# Mutating a minibinder against a cupin domain-containing protein

The target is a cupin domain-containing protein from the Bacteroidota/Chlorobiota group.

Target sequence: MNTFRVTRVYHDAAGESHFAEDEYPLTDKGAIGSLSEQVQVKSLIFRTVPPTYDFDFHNAPQKQFIVLLDGSIEIETSLGEKRVFNAGEVIKVEDTEGKGHRTRNLIPVTRHSVFITYE

Starting binder: GAEVRRLIAELAEVFREDSERAAKNFRQQVDYMLAMNGELSPESVGRLERHMARYEPKNAARAAKLFKELRDEVKKQ

The predicted pose of the binder on its target:
């Protein structure tokens, strides 16, 4: 099956944060490519992030997609699992409660990203 | 406004008594909530208080009092 995979950061009932994989099925539309169903969103926020960014454990203030346009980051979940995300990746962050996750720049540059909030 | 900003500053100082890391985290979370949500709510202050408890502040009673005052103040919005 053709899918677009997005890593999701979420919290469980005990308040621990975790990674999961969400898959968006892609339907072949010929010359324009393969597309998912529409995803409903609320707002879009353009962002720059300073080179020294290291945000200790925190919650997502709202459910959001993060689109990384450049740079590289590491996200750490509350039980210590770490994953690296690079330019071009989309991350789905929805741990609005619990112990949260930590995010830090792996490359010390001003980086660019887009937040896309959803319900 | 001004009262909310004062209470945030006082809370940051309480956490700074434990470490610059705790104070930085508190301010970053407040800034992130304001940027994403436009304002604080009693619910977001409650979540912030629960999260900040992991730093085990030395003056926990003062922090709890200030969080309550902050929740009460944001209710007026």
């Amino acid at each position: 099956m053709n899918t677009f995979r997005v890593t999701r950061v979420y919290h469980d009932a005990a308040g621990e944060s975790h990674f999961a994989e969400d898959e968006y099925p892609l339907t072949d539309k010929g010359a324009i490519g393969s597309l998912s169903e529409q995803v409903q969103v609320k707002s879009l926020i353009f962002r720059t992030v300073p080179p020294t960014y290291d945000f200790d454990f925190h919650n997502a203030p709202q459910k959001q997609f993060i689109v990384l346009l450049d740079g590289s980051i590491e996200i750490e979940t509350s039980l210590g699992e770490k994953r690296v995300f690079n330019a071009g990746e989309v991350i789905k962050v929805e741990d609005t409660e619990g112990k949260g996750h930590r995010t830090r720049n792996l490359i010390p540059v001003t980086r660019h990203s887009v937040f896309i909030t959803y319900e | 406004g001004a009262e909310v900003r004062r209470l945030i500053a006082e809370l940051a100082e309480v956490f700074r008594e434990d470490s610059e890391r705790a104070a930085k985290n508190f301010r970053q979370q407040v800034d992130y909530m304001l940027a994403m949500n436009g304002e604080l709510s009693p619910e977001s202050v409650g979540r912030l208080e629960r999260h900040m408890a992991r730093y085990e502040p030395k003056n926990a009673a003062r922090a709890a009092k200030l969080f309550k005052e902050l929740r009460d103040e944001v209710k007026k919005q």

All structures and effects described here are computed by a structural model, so they are plausible but experimentally untested.

## Glutamine 29 to leucine, methionine 33 to valine, methionine 36 to glutamine, arginine 50 to lysine

How do these mutations in helices 2 and 3 affect the starting binder?

Prediction: The candidate ranks far worse and has no reliable binding pose. Originally, binder Gln29 lies against target Phe55 and His58, Met33 grazes target Pro61, Met36 covers target Pro61, Gln64 and Phe115, and Arg50 pairs with target Glu97. A polar glutamine at 36 may suit that largely nonpolar patch poorly, but its effect is not isolated. The starting binder remains the parent, the design that is mutated until a candidate outranks it.

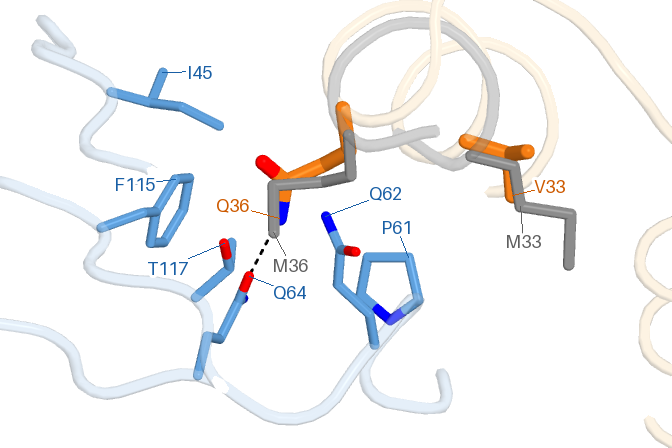
Methionine 36 to glutamine and methionine 33 to valine near target Pro61, Gln62 and Phe115, with old side chains gray, new ones orange and target residues blue. These views use one predicted model apiece and draw its polar contacts as dashes; the discussion ignores those that don't recur across predictions.

## Glutamine 28 to histidine, arginine 47 to tyrosine, arginine 50 to histidine, histidine 51 to aspartate

What follows from making helix 3 less positive while also altering helix 2?

Prediction: These mutations are predicted to destabilize the complex greatly, leaving its arrangement uncertain. In the parent, Gln28 touches target Phe55, Arg47 and Arg50 meet target Glu97, and His51 hydrogen-bonds to the backbone of target Phe57. Removing arginines and adding an acid near that glutamate may be electrostatically unfavorable.

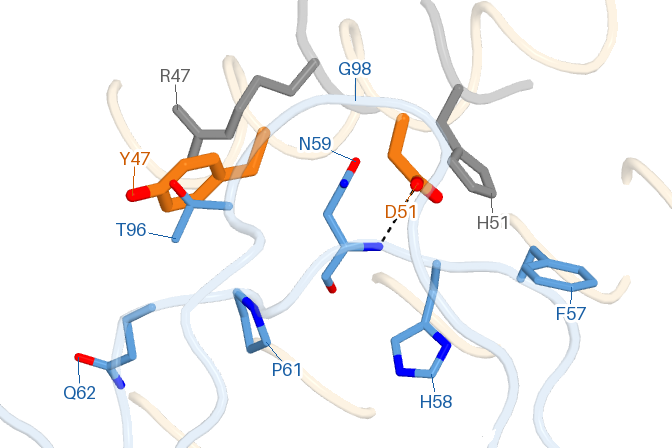
Histidine 51 to aspartate and arginine 47 to tyrosine, with target Phe57, His58 and Thr96.

## Arginine 21 to histidine

Does a shorter side chain suit this helix 2 position?

Prediction: It scores below the parent. Binder Arg21 only brushes target Asp56, whereas histidine rests against it and forms a hydrogen bond. Other contacts shift in both directions, so they do not clearly explain the decline. Losing positive charge near the aspartate may contribute.

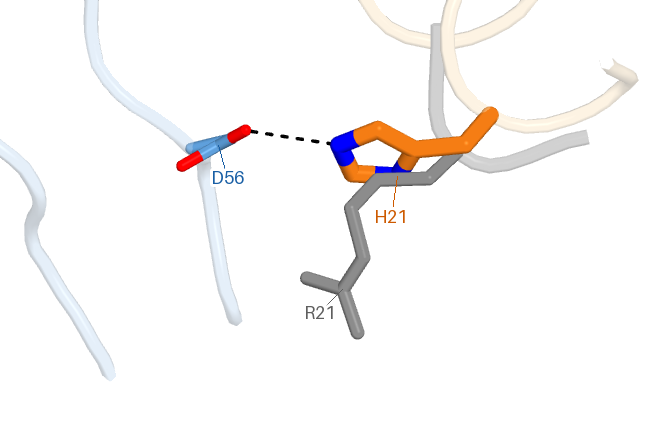
Arginine 21 to histidine beside target Asp56.

## Asparagine 25 to tyrosine, glutamine 28 to tryptophan, methionine 36 to lysine, arginine 47 to histidine

How do new rings and a lysine fare in helices 2 and 3?

Prediction: The predicted effect is strongly negative, and the binder cannot be placed with confidence. Lysine puts a charge where binder Met36 meets target Pro61 and Phe115, which could be costly to bury. The rings also replace residues contacting target Phe55, Asp56 and Glu97, so the cause stays open.

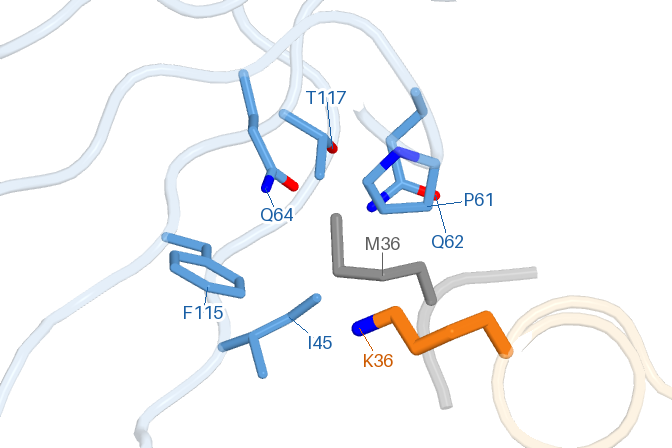
Methionine 36 to lysine near target Pro61, Gln64 and Phe115.

## Aspartate 31 to glutamate

Does lengthening this acid on helix 2 matter?

Prediction: The mutation is predicted to be neutral and is not kept. Neither side chain touches the target consistently, and the charge is unchanged.

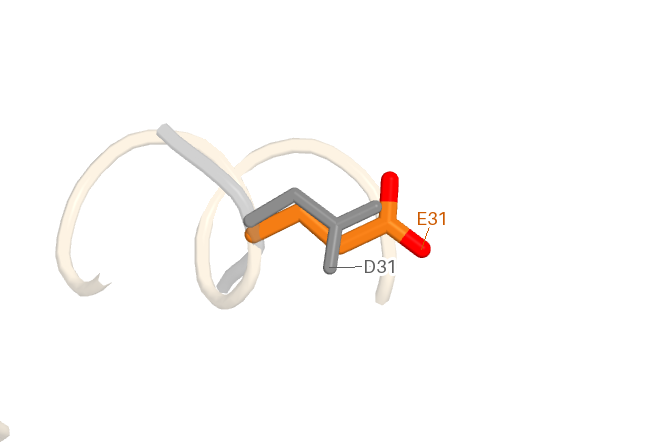
Aspartate 31 to glutamate, with no target residue close enough to draw.

## Asparagine 25 to tyrosine

What does this helix 2 mutation do alone?

Prediction: It ranks far worse, with no dependable pose. Binder Asn25 sits against target Asp56 and hydrogen-bonds to the backbone of target Phe57. A compact amide probably fits this loop more readily than a bulky ring, at least among the parent's other side chains.

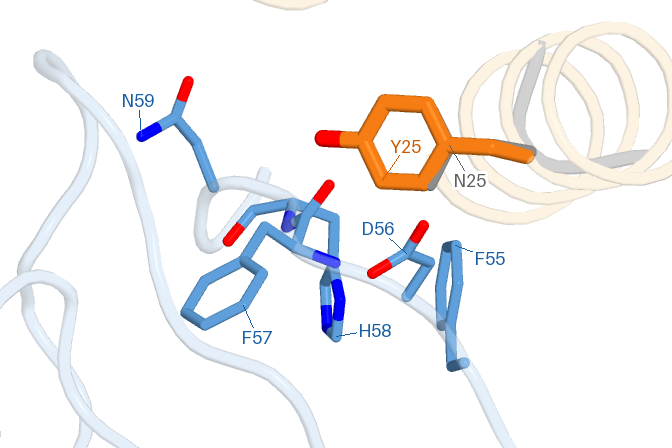
Asparagine 25 to tyrosine, overlaid on the parent's pose, with target Phe55, Asp56 and Phe57.

## Glutamine 29 to leucine

How does a nonpolar side chain fare here on helix 2?

Prediction: It scores about level with the parent, which stays. Leucine retains glutamine's contact with target Phe55 but loses target His58, while binder Arg47 gains a hydrogen bond to the backbone of target Pro61. The amide at 29 appears dispensable.

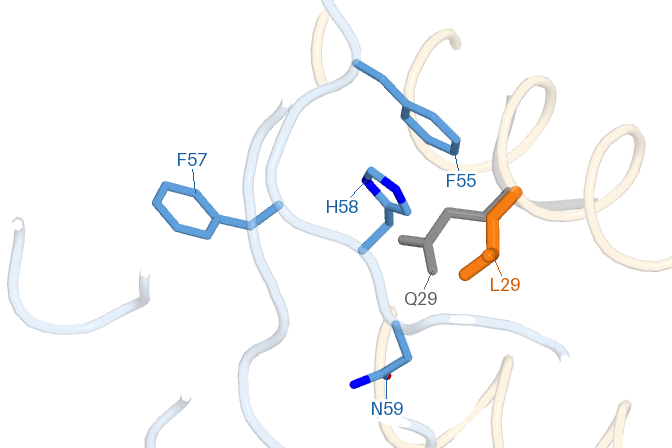
Glutamine 29 to leucine beside target Phe55 and His58.

## Asparagine 25 to tyrosine, glutamine 29 to leucine, methionine 33 to tryptophan, tyrosine 55 to valine

What happens when helix 2 gains aromatic rings and helix 3 loses one?

Prediction: The combination is predicted to be deleterious. Here binder Tyr25 does find a place against target Phe55 and Asp56, bonding to the Phe57 backbone, so its fit seems to depend on the accompanying mutations. Binder Leu29 touches target Phe55, and Trp33 engages target Pro61 more fully than methionine does. However, Val55 cannot make binder Tyr55's hydrogen bond to target Asp56, a loss the new packing may not repay.

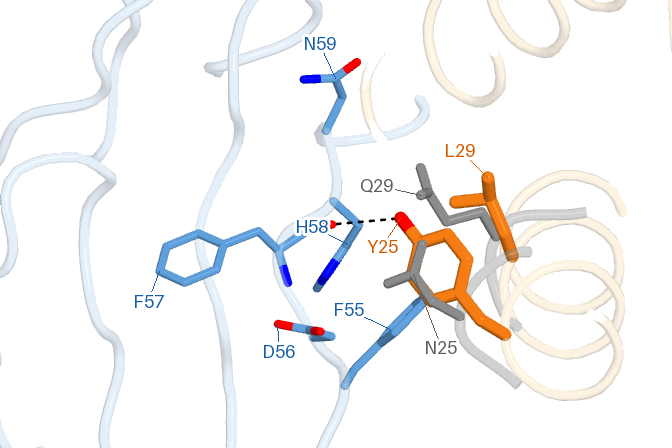
Asparagine 25 to tyrosine and glutamine 29 to leucine, with target Phe55, Asp56 and Phe57.

## Lysine 24 to histidine, tyrosine 32 to arginine, arginine 47 to phenylalanine, tyrosine 55 to proline

How does the binder respond to a set that replaces both its tyrosines?

Prediction: It scores far below the parent, and no convincing complex emerges. Binder Lys24 scarcely reaches the target, but Tyr32 nestles among target Phe55, His58, Pro61 and Phe115, probably a poor home for a charge. Proline may also distort helix 3, while Phe47 removes a positive charge near target Glu97.

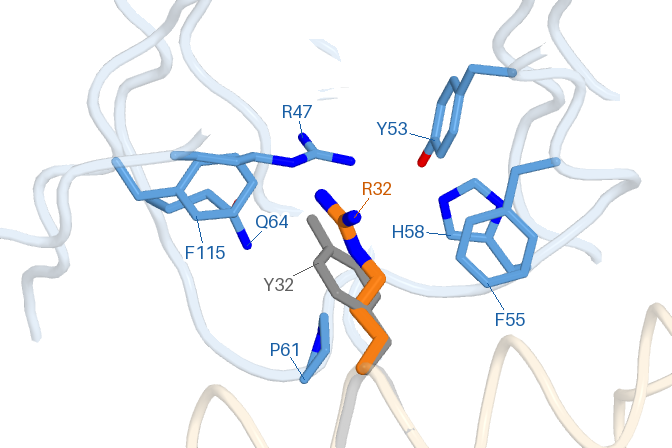
Tyrosine 32 to arginine, overlaid on the parent's pose, with target Phe55, Pro61 and Phe115.

## Arginine 21 to lysine, asparagine 25 to tyrosine, asparagine 37 to glutamine, tyrosine 55 to histidine

What does binder Tyr25 do alongside these more conservative mutations?

Prediction: A large destabilization is predicted, with the pose unresolved. Tyr25 could account for this, given its effect alone. The hydrogen bonds from binder Asn37 to target Gln62 and binder Tyr55 to target Asp56 may also suffer from the altered reach.

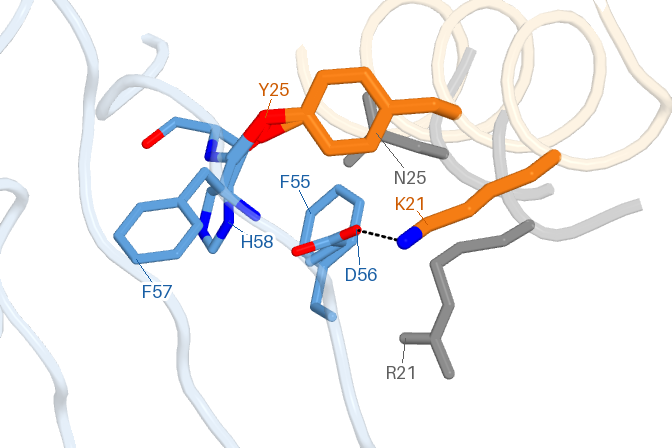
Asparagine 25 to tyrosine and arginine 21 to lysine near target Asp56 and Phe57.

## Arginine 50 to lysine

Does the type of positive side chain matter here on helix 3?

Prediction: The ranking is essentially unchanged, and arginine stays. Binder Arg50 forms a salt bridge with target Glu97, while lysine makes no lasting contact, suggesting that this bridge contributes little.

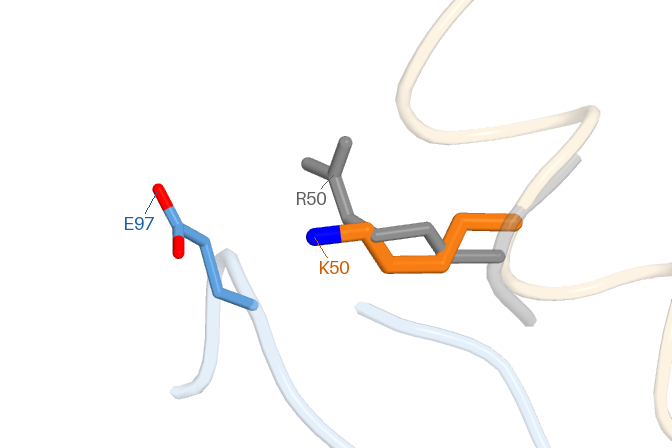
Arginine 50 to lysine beside target Glu97.

## Asparagine 25 to tyrosine, tyrosine 32 to arginine, methionine 36 to histidine, arginine 54 to methionine

What comes of reworking one face of helix 2 along with a helix 3 position?

Prediction: The candidate is predicted to be highly deleterious and lacks a trustworthy pose. Besides carrying Tyr25, it brings more polar side chains toward target Pro61 and Phe115 and replaces binder Arg54, which leans on target Phe57. Any of these could contribute.

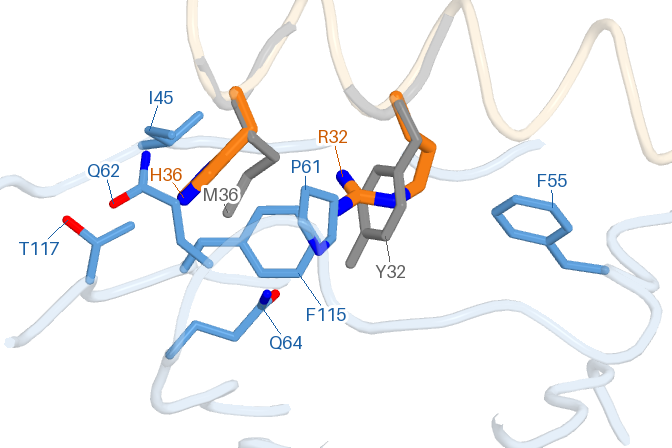
Tyrosine 32 to arginine and methionine 36 to histidine, overlaid on the parent's pose, with target Phe55, Pro61 and Phe115.

## Tyrosine 32 to valine, asparagine 37 to leucine, arginine 50 to asparagine, histidine 51 to isoleucine

How do these mostly aliphatic replacements in helices 2 and 3 fare?

Prediction: They rank far worse, and the binder's placement is uncertain. Valine may be too short to fill binder Tyr32's space between target Phe55 and Phe115. Leucine and isoleucine also cannot reproduce the parent's side-chain hydrogen bonds to target Gln62 and the Phe57 backbone.

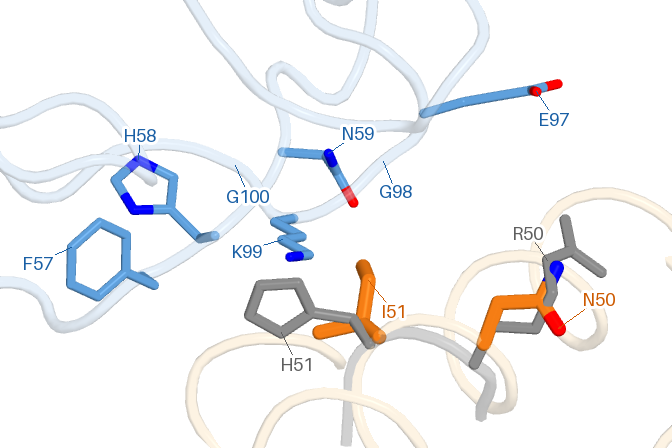
Histidine 51 to isoleucine and arginine 50 to asparagine, with target Phe57, His58 and Glu97.

## Glutamine 28 to methionine

What does trading an amide for a thioether do here on helix 2?

Prediction: The mutation is predicted to stabilize the complex, and this candidate becomes the parent. Methionine keeps glutamine's contact with target Phe55 and also reaches target Tyr53. Its flexible, nonpolar side chain probably suits these aromatic rings better, even though binder Arg21 now approaches the like-charged target Arg102.

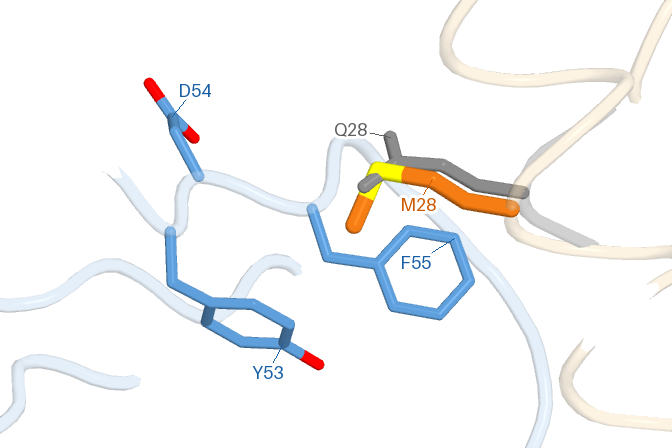
Glutamine 28 to methionine beside target Tyr53 and Phe55.

## Tyrosine 32 to phenylalanine, arginine 47 to valine, arginine 50 to methionine, arginine 54 to glycine

What if helix 2 loses a hydroxyl and helix 3 loses these arginines?

Prediction: The predicted effect is negative, so the parent stays. Binder Phe32 preserves the ring's packing but loses the hydrogen bond to target Gln64. The salt bridges to target Glu97 disappear, as does binder Arg54's contact with target Phe57. Glycine may also loosen the helix, and these costs cannot be separated.

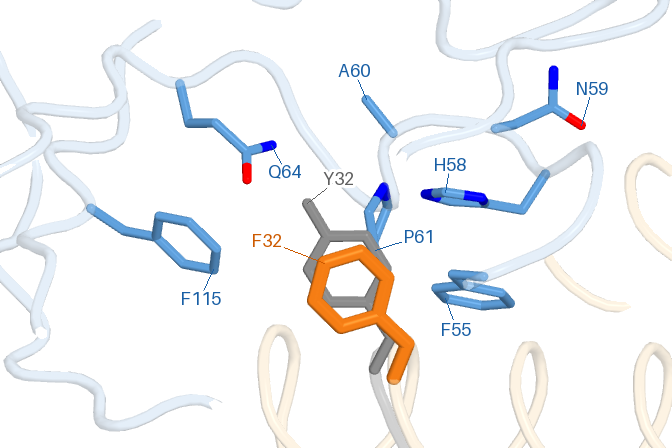
Tyrosine 32 to phenylalanine among target Phe55, Pro61, Gln64 and Phe115.

## Valine 4 to isoleucine, methionine 36 to valine, serine 41 to threonine, histidine 51 to threonine

How do these branched side chains compare with the parent's?

Prediction: The candidate scores above the parent, and all four mutations carry forward. Binder Val36 gives up methionine's reach to target Gln64, Phe115 and Thr117 but sits against target Pro61 and Gln62, retaining its backbone hydrogen bond to Gln62. Binder Asn37 gains contact with target Pro61. Thr51 only skims target Asn59 and Gly98, where this parent's His51 makes hydrogen bonds. Binder positions 4 (helix 1) and 41 (a loop) make no consistent target contact. The contacts do not readily explain the gain.

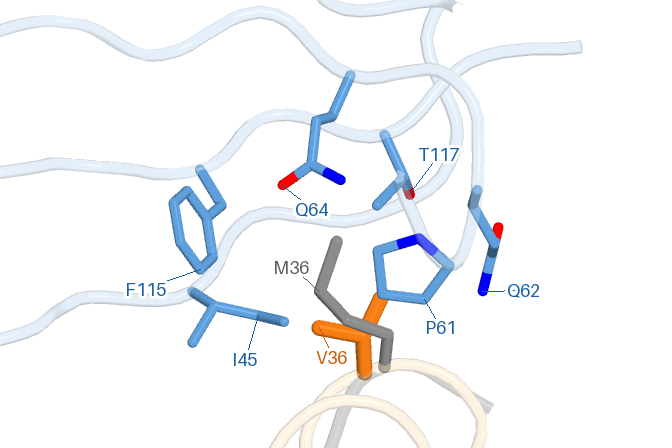
Methionine 36 to valine near target Pro61, Gln62 and Phe115.

## Glutamate 17 to glutamine, phenylalanine 26 to leucine, tyrosine 32 to methionine, glutamate 73 to alanine

What follows from removing rings in helix 2 and acids in helices 1 and 4?

Prediction: The set is predicted to be beneficial and is kept. Binder Met32 touches target Phe55, Pro61 and Phe115, without tyrosine's contact with target His58 or hydrogen bond to target Gln64. Nonpolar packing therefore seems sufficient here. The other mutated positions make no persistent target contact, but could contribute through the binder's fold or charge.

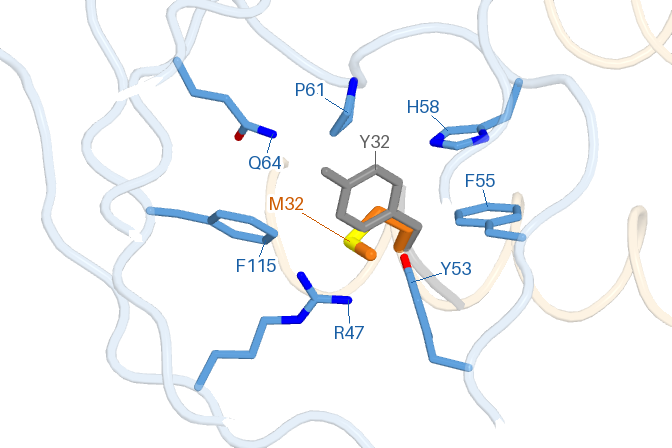
Tyrosine 32 to methionine among target Phe55, Pro61 and Phe115.

## The resulting binder and what the target wants

This last candidate is the best overall, ranking far better than the start, with a confidently predicted interface.

Final binder: GAEIRRLIAELAEVFRQDSERAAKNLRMQVDMMLAVNGELTPESVGRLERTMARYEPKNAARAAKLFKELRDAVKKQ

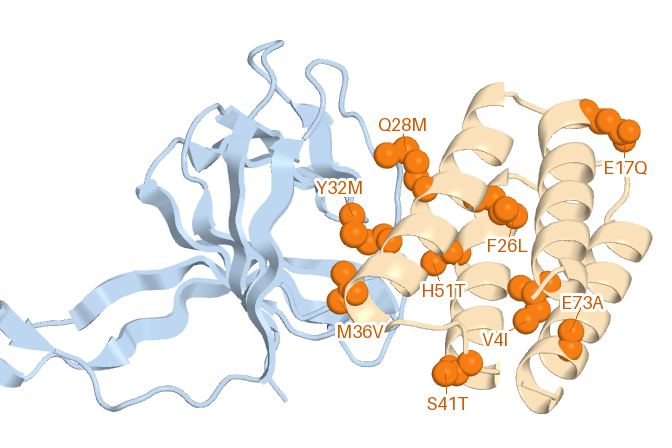
The final complex, with the target pale blue, the binder pale orange and side chains that differ from the start as orange spheres.

The predictions favor a nonpolar stripe along binder helix 2, with Met28 against target Tyr53 and Phe55, Met32 among target Phe55, Pro61 and Phe115, and Val36 beside target Pro61 and, in the final model, Phe115. Only Met28's benefit is seen in isolation. Binder position 29 accepts glutamine or leucine.

Around this stripe, the favored designs keep polar partners for the target's loops: binder Asn25 for the Asp56 and Phe57 backbone, Asn37 for target Pro61 and Gln62, and Arg21 and Tyr55 for target Asp56. On helix 3 they retain Arg47 near target Glu97 and Arg54 on target Phe57, while binder Arg50 and His51 appear replaceable.

The predictions disfavor tyrosine at binder position 25 and histidine at 21. Less certainly, because the evidence comes from combined mutations, they argue against arginine or valine at 32, polar or charged side chains at 36, replacing Tyr55, and stripping helix 3 of its arginines.